Mutating a minibinder against a Shimia STAS domain-containing protein

The starting design is a helical minibinder of 77 residues that rests its first two helices against a STAS domain-containing protein from Shimia. All structures and effects on binding here come from structure prediction, so they are presumably reasonable guesses, but none is measured.

Target sequence: MNTENTSPQPDCIALPQQLDFAHCSELRLAIEASRGQPLALDAHHVEFLGGAGAELLLATRAEWDARGLAFELKQPSDEFLKGMERLGLPHDCLVERGNA

Starting binder sequence: PSLNELVFRILKFLEGQEIPEEYIRFMRRLLKARIKGDEKRILELLLEGAEIIEPEYEGDEEFQELKREIEEALRAA

Co-folded model of the target and the binder:
């Protein structure tokens, strides 16, 4: 049963506006709380993707892929995508991968 | 400590100290190794970054302990 007027995605974590080192501590804790379960991350609020944030997301995806659990990054903002390009990351390393 | 913990702890020092262009270039190399899953290469890059900034942290016990942990992890890799 679909309800699009609510957020029906358990374990969907909203990424902070600033994905730099200073803001990654709470994100790491939220990700830790979701270990063992599929993970969805909402990137529509992101205004800056820094190297530390990108590293955390890639390390997380690698762990989820290795465990055979779904990892999804949703609604990447333009600033998120610009940050990926600035960091030399192909978009498919985070945005369109769920399985290896 | 896990690889991911070592990476996170060293980025505290690298992000705060580098010329933005050098930090971006370093991060591009690190993220490329992460995409490849090359854990030994990740550790080599962490040590390289630590050695570059170490003169600014010679008396910093947290940094020196972290560098030693990276060295130990690299020897075990």
């Amino acid at each position: 049963m679909n309800t699009e007027n609510t957020s029906p995605q358990p374990d969907c974590i909203a990424l902070p506006q600033q994905l730099d080192f200073a803001h990654c501590s709470e994100l790491r804790l939220a990700i830790e709380a979701s270990r063992g379960q599929p993970l969805a991350l909402d990137a529509h609020h992101v205004e800056f993707l820094g190297g530390a944030g990108a590293e955390l997301l890639l390390a997380t995806r690698a762990e989820w892929d290795a465990r055979g659990l779904a990892f999804e990054l949703k609604q990447p903002s333009d600033e998120f995508l610009k940050g990926m390009e600035r960091l030399g990351l192909p978009h498919d390393c985070l945005v369109e991968r769920g399985n290896a | 400590p896990s690889l991911n913990e070592l990476v996170f702890r060293i980025l505290k020092f690298l992000e705060g100290q580098e010329i933005p262009e050098e930090y971006i270039r370093f991060m591009r190399r690190l993220l490329k190794a992460r995409i490849k899953g090359d854990e030994k290469r990740i550790l080599e890059l962490l040590l390289e970054g630590a050695e570059i900034i170490e003169p600014e942290y010679e008396g910093d016990e947290e940094f020196q302990e972290l560098k030693r942990e990276i060295e130990e992890a690299l020897r075990a890799a």

On binder helix 1, V7, F8, L11 and K12 together cover target F21, C24, R28, A52 and E55. In the following loop, binder E15 hydrogen bonds to the backbone of target F21, close to the like charge of target D20. On helix 2, binder M27 lies against target G51, and binder R28 bonds to the backbone of target R86. Binder L31 and I35 share a hydrophobic patch around target L58, while binder R34 forms a salt bridge with target E55. Mutations always refer to the binder, and each round starts from the best design so far, called the parent.

Round 1 tries F8L/L11R/K12P/E15Q. The predicted outcome for target engagement is a large loss. All four positions touch target F21 in the parent, and the variant has no reliable pose. A charge in place of L11 and a proline within helix 1 are both plausible causes.

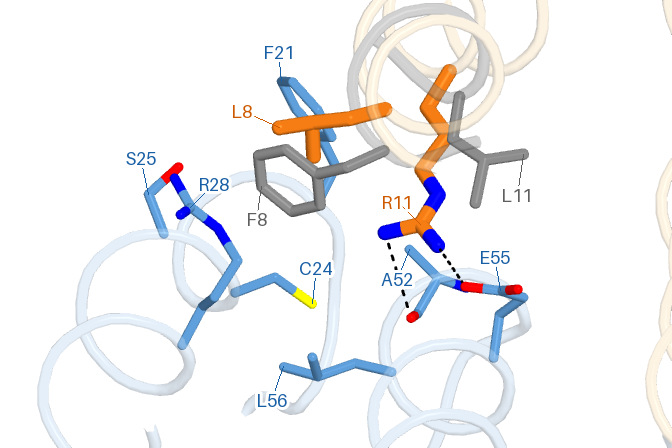
L11R and F8L near target F21, A52 and E55, with old side chains gray, new ones orange and target residues blue. These views use one predicted model apiece and draw its polar contacts as dashes; some don't hold up in repeat predictions, and the text doesn't count them.

Round 2 tests E15K/Y23K/R28I/L31E, which would seem to leave predicted affinity lower. The binder shifts pose, with K23 pairing with target E55, and E31 with target R61 and R97. These salt bridges apparently fail to repay the lost backbone hydrogen bonds of binder E15 and R28 and the hydrophobic packing of L31.

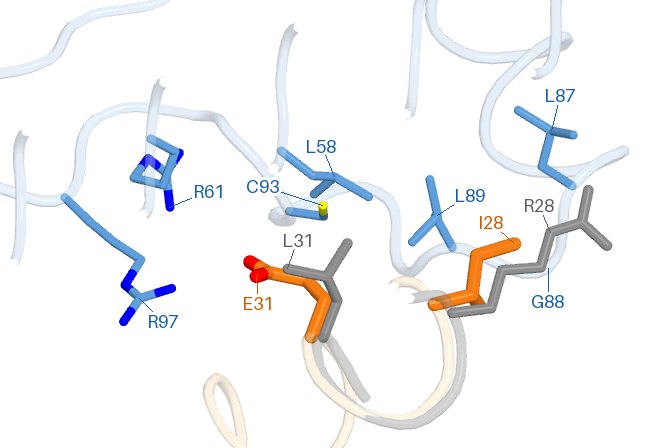
L31E and R28I near target L58, R61, L87 and R97, with the old binder laid onto the new pose.

Round 3 brings E15K/M27R. Relative to the parent, it seems to strongly disfavor modelled complex formation. The binder cannot be placed with confidence. M27 lies against target G51, where a long, charged arginine may not fit, though the charge reversal at position 15 could also contribute.

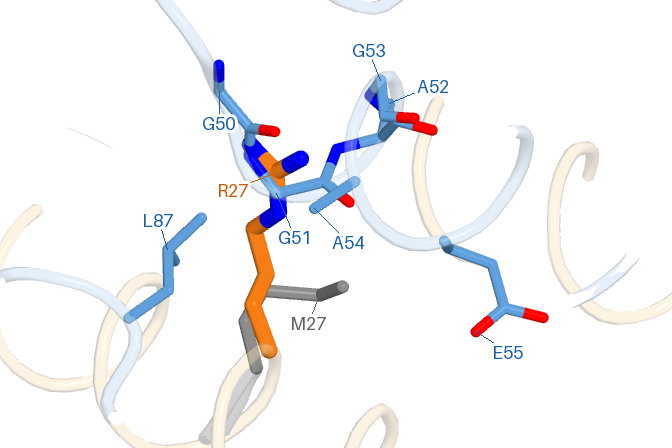
M27R near target G51, A52 and E55, with the variant laid onto the parent's pose.

In round 4, the M27L/R34A mutations severely compromise predicted affinity. No dependable pose emerges. Alanine cannot keep the salt bridge to target E55, and a branched leucine may sit less comfortably on target G51 than flexible methionine does.

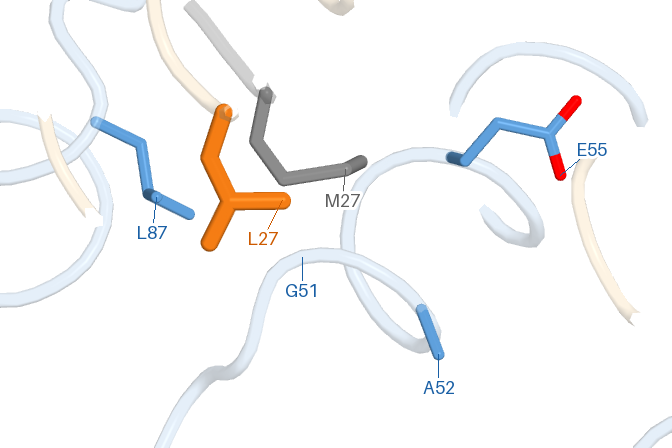
M27L beside target G51, A52, E55 and L87.

Round 5 tries K12L/Y23W, and the computed outcome is a large loss of engagement. L12 still touches target F21, but W23 gives up the tyrosine's faint contact with target G51 and A52. Binder E15 also loses its bond to the target F21 backbone, suggesting a disturbed loop.

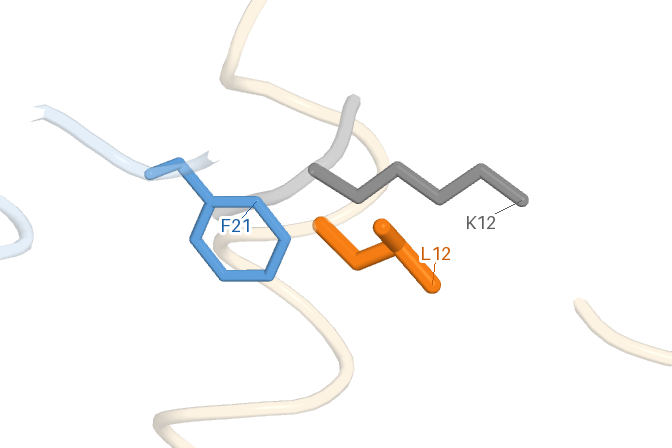
K12L beside target F21.

In round 6, it would seem that V7H/K12M leaves predicted affinity far lower. The parent's residues touch target E55 and F21, respectively. With no trustworthy pose for the variant, the contacts cannot explain the drop.

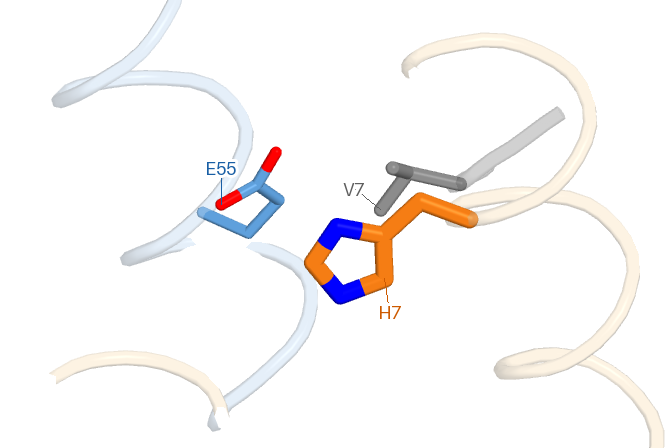
V7H beside target E55.

Round 7 combines F8L/I24M/R34N/I35Y, which is predicted to strongly disfavor complex formation relative to the parent. The placement is uncertain. Likely costs include removing the aromatic ring beside target F21 and the charge that pairs with target E55, while tyrosine may crowd target L58 and C93.

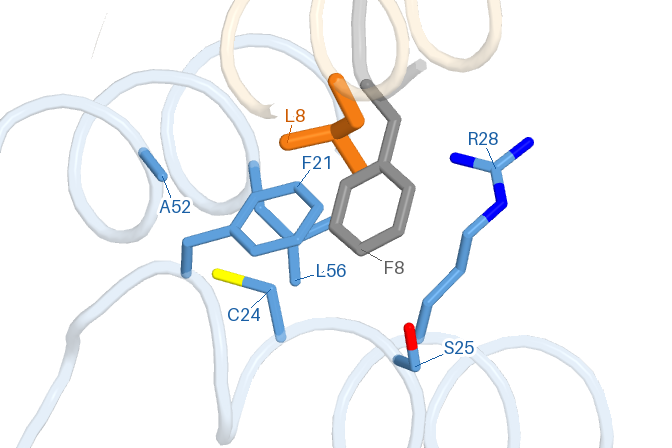
F8L among target F21, C24, R28 and L56.

In round 8, the E5R/K12I mutations sharply compromise expected affinity. E5 only grazes target R28, and R5 finds no lasting partner. I12 stays on target F21, but binder E15 loses its backbone bond there, as in round 5. Hydrophobic contact at position 12 appears insufficient to make up for that.

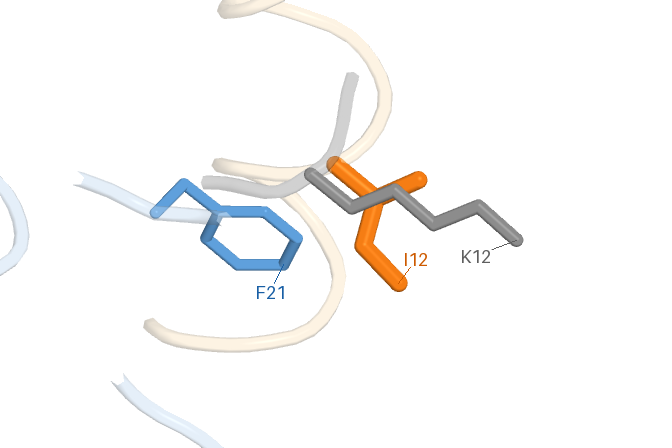
K12I beside target F21.

Round 9 tests F8W/E21P. The predicted outcome for engagement is essentially no change, so the parent stays. W8 keeps the phenylalanine's contacts with target F21, C24 and R28 and extends to A52 and L56. Binder position 21 has no steady contact before or after. Either the extra packing is worth little or the proline offsets it.

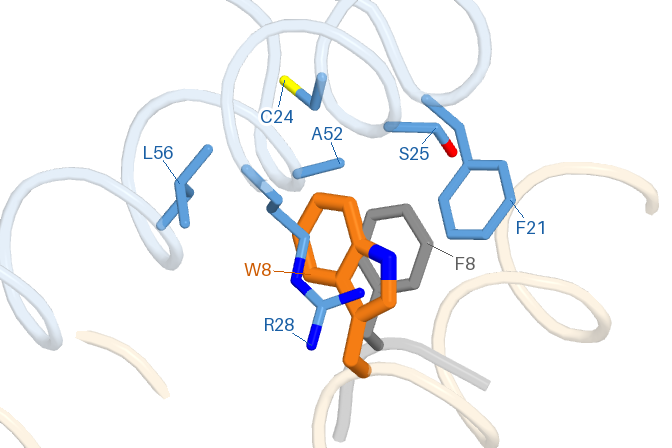
F8W among target F21, C24, R28, A52 and L56.

In round 10, F8Q/L31I would seem to leave modelled affinity much lower. Q8 trades aromatic packing for hydrogen bonds to target R28 and the A52 backbone. I31 holds target L58, L87 and L89 but lets go of A54 and E55. New contacts from binder Y23, I24 and M27 apparently do not compensate.

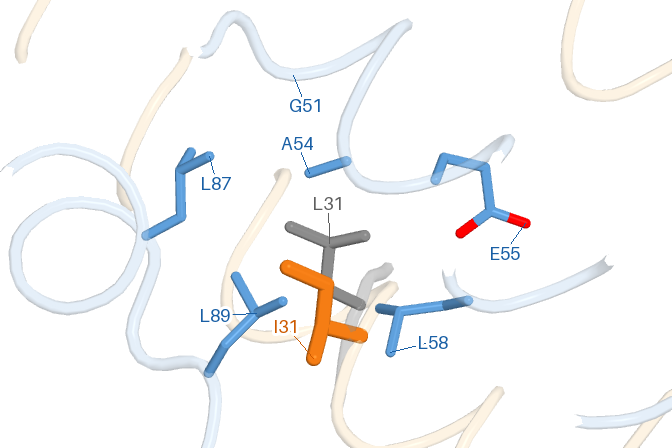
L31I among target A54, E55, L58, L87 and L89.

Round 11 tries F8Q/R28L. Against the parent, it seems to disfavor the modelled complex. Q8 again swaps packing for hydrogen bonds, now to target R28 and E55. L28 still touches target L87 but cannot bond to the R86 backbone, and binder E15 loses its backbone bond too. Both glutamine variants suggest that polar contacts are a poor substitute for the ring, though neither isolates it.

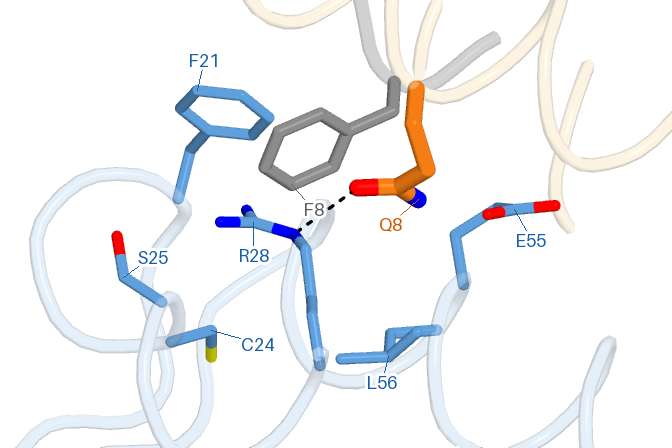
F8Q near target F21, R28 and E55.

In round 12, the V7R/F8E/Y23W/L30N mutations greatly compromise predicted affinity. There is no convincing pose to inspect. Putting a carboxylate where F8 meets target F21 and C24 is one plausible cause among the four changes.

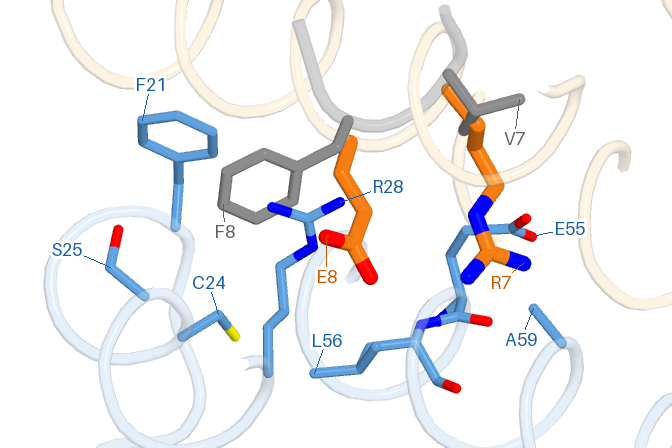
F8E and V7R near target F21, R28 and E55, with the variant laid onto the parent's pose.

Round 13 tests F8W/L30F. The computed outcome for engagement is an improvement, and this becomes the parent. W8 again reaches target A52 and L56. F30 settles against target E55, which leucine only brushed, and binder E15 gains contact with target D20. Comparison with round 9 suggests that F30 helps, or that W8 pays off once the proline is absent.

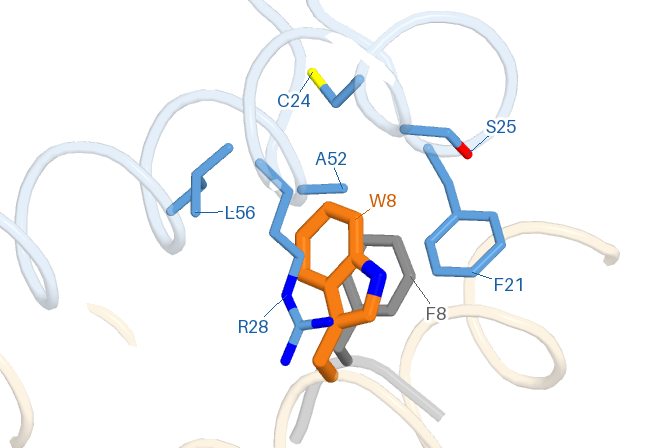
F8W among target F21, C24, R28, A52 and L56.

In round 14, it would seem that V7T/I19E leaves predicted affinity higher, and both mutations carry forward. T7 touches target E55 as valine did, E19 has no steady contact, and binder R34 now lies against target E55 as well as pairing with it. A small polar residue may suit that charged neighbor, and glutamate may suit the loop, but the contacts explain little.

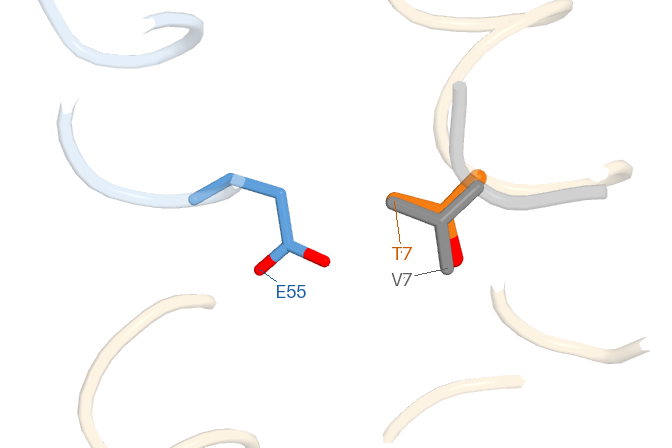
V7T beside target E55.

Round 15 brings N4Y/R28T, which seems to strongly disfavor the modelled complex relative to the new parent. Y4 gains a hydrogen bond to target R28 and contact with L56 and A59, but binder W8 loses target L56. T28 bonds to the target L87 backbone, whereas the parent's arginine reaches those of E85 and R86. The new contacts may displace more useful ones.

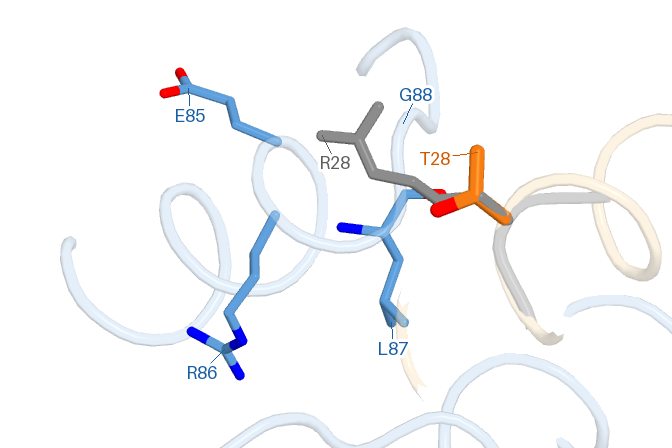
R28T beside target E85, R86, L87 and G88.

In round 16, the T7V/E15D/R28Q/R34A mutations heavily compromise computed affinity. D15 and Q28 keep backbone bonds to target F21 and R86, but the bond to target E85 goes. V7 still touches target E55, while A34 loses the salt bridge and all of the arginine's packing. That truncation, shared with round 4, is a likely contributor.

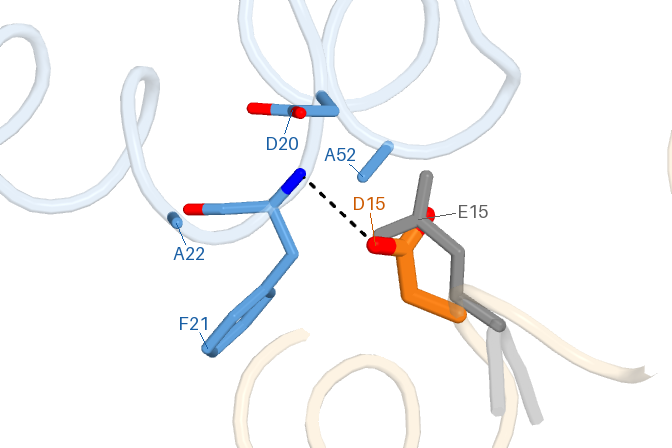
E15D near target D20, F21, A22 and A52.

Round 17 tries I24Y/L31M, and the predicted outcome is a large loss of engagement. Y24 adds contact with target L87, but M31 retains only target L89, where leucine also spans A54, E55, L58 and L87. Binder M27 leaves target G51, and the contacts of binder E15 rearrange. Together with round 10, this suggests that leucine's shape matters beyond its hydrophobicity.

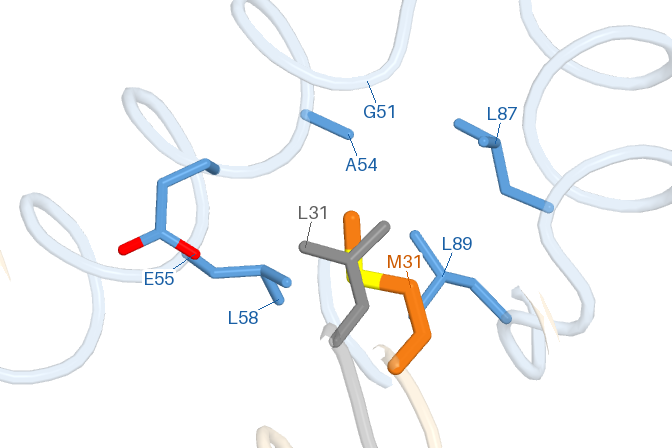
L31M among target A54, E55, L58, L87 and L89.

In round 18, K12S/E15R/R34M/I35L would seem to leave expected affinity far lower. S12 and R15 both touch target F21, and the bond to its backbone passes to binder E18. M34 preserves the arginine's packing without its salt bridge, L35 loses target P90, and binder W8 and F30 lose target A52 and E55, respectively. The charge at position 34 probably matters, although it is not tested alone.

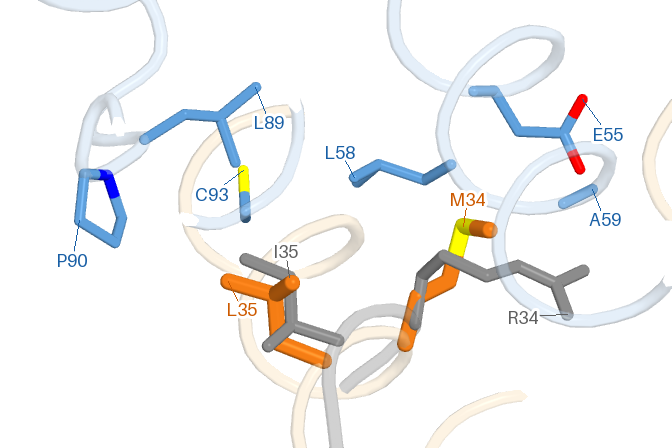
I35L and R34M near target E55, L58, P90 and C93.

Round 19 combines I10F/K12G/I52E/Y57F. Relative to the parent, it seems to favor modelled complex formation, and all four mutations are kept. Binder positions 10, 52 and 57 have no steady target contact before or after, and G12 nearly withdraws from target F21. Binder E18 takes over the F21 backbone bond and touches target D20, while E15 meets target A22 and escapes the like charge of D20. Relief of that repulsion may help, as may changes within the binder's fold, but no single mutation can be credited.

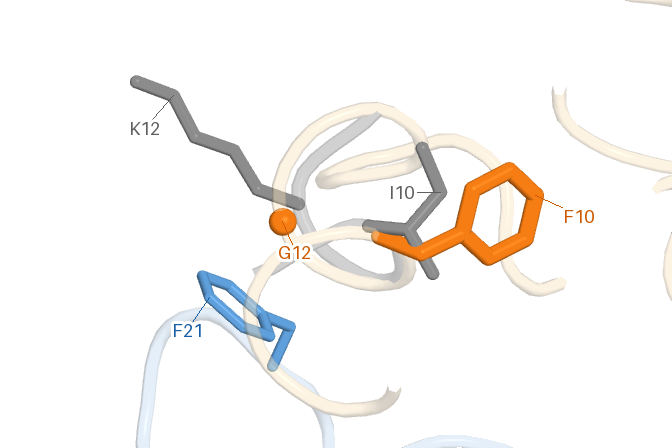
K12G and I10F with target F21.

The round 19 design is the best overall, with predicted binding far better than at the start. It carries V7T/F8W/I10F/K12G/I19E/L30F/I52E/Y57F, and its interface is modelled with confidence.

Final binder sequence: PSLNELTWRFLGFLEGQEEPEEYIRFMRRFLKARIKGDEKRILELLLEGAEEIEPEFEGDEEFQELKREIEEALRAA

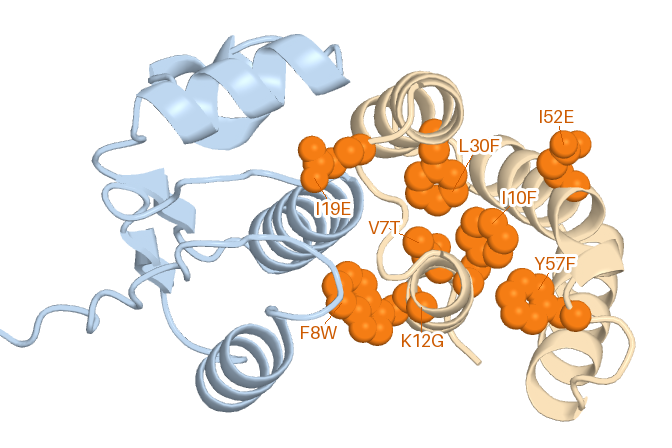
The whole final complex, with the target pale blue, the binder pale orange and side chains that differ from the start as orange spheres.

For this target, the predictions favor two hydrophobic anchors, with the caveat that every mutation is tested alongside others. One is a large aromatic at binder position 8, supported by L11, against the target surface around F21, C24, A52 and L56. The other is leucine at 31 with isoleucine at 35, on the patch formed by target L58, L87, L89 and C93. Between them, target E55 is best met by a salt bridge from binder R34, flanked by a small residue at 7 and phenylalanine at 30, while binder M27 covers target G51.

At the edges, the predictions favor hydrogen bonds to the target backbone: from arginine at binder position 28 to target E85 and R86, and from a loop glutamate at 15 or 18 to target F21. Position 12 needs no side chain in the final setting. The predictions disfavor designs that put a smaller or polar residue at 8, reshape or charge position 31, place arginine at 11 or 27, or remove either arginine at 28 or 34, even when new contacts appear elsewhere.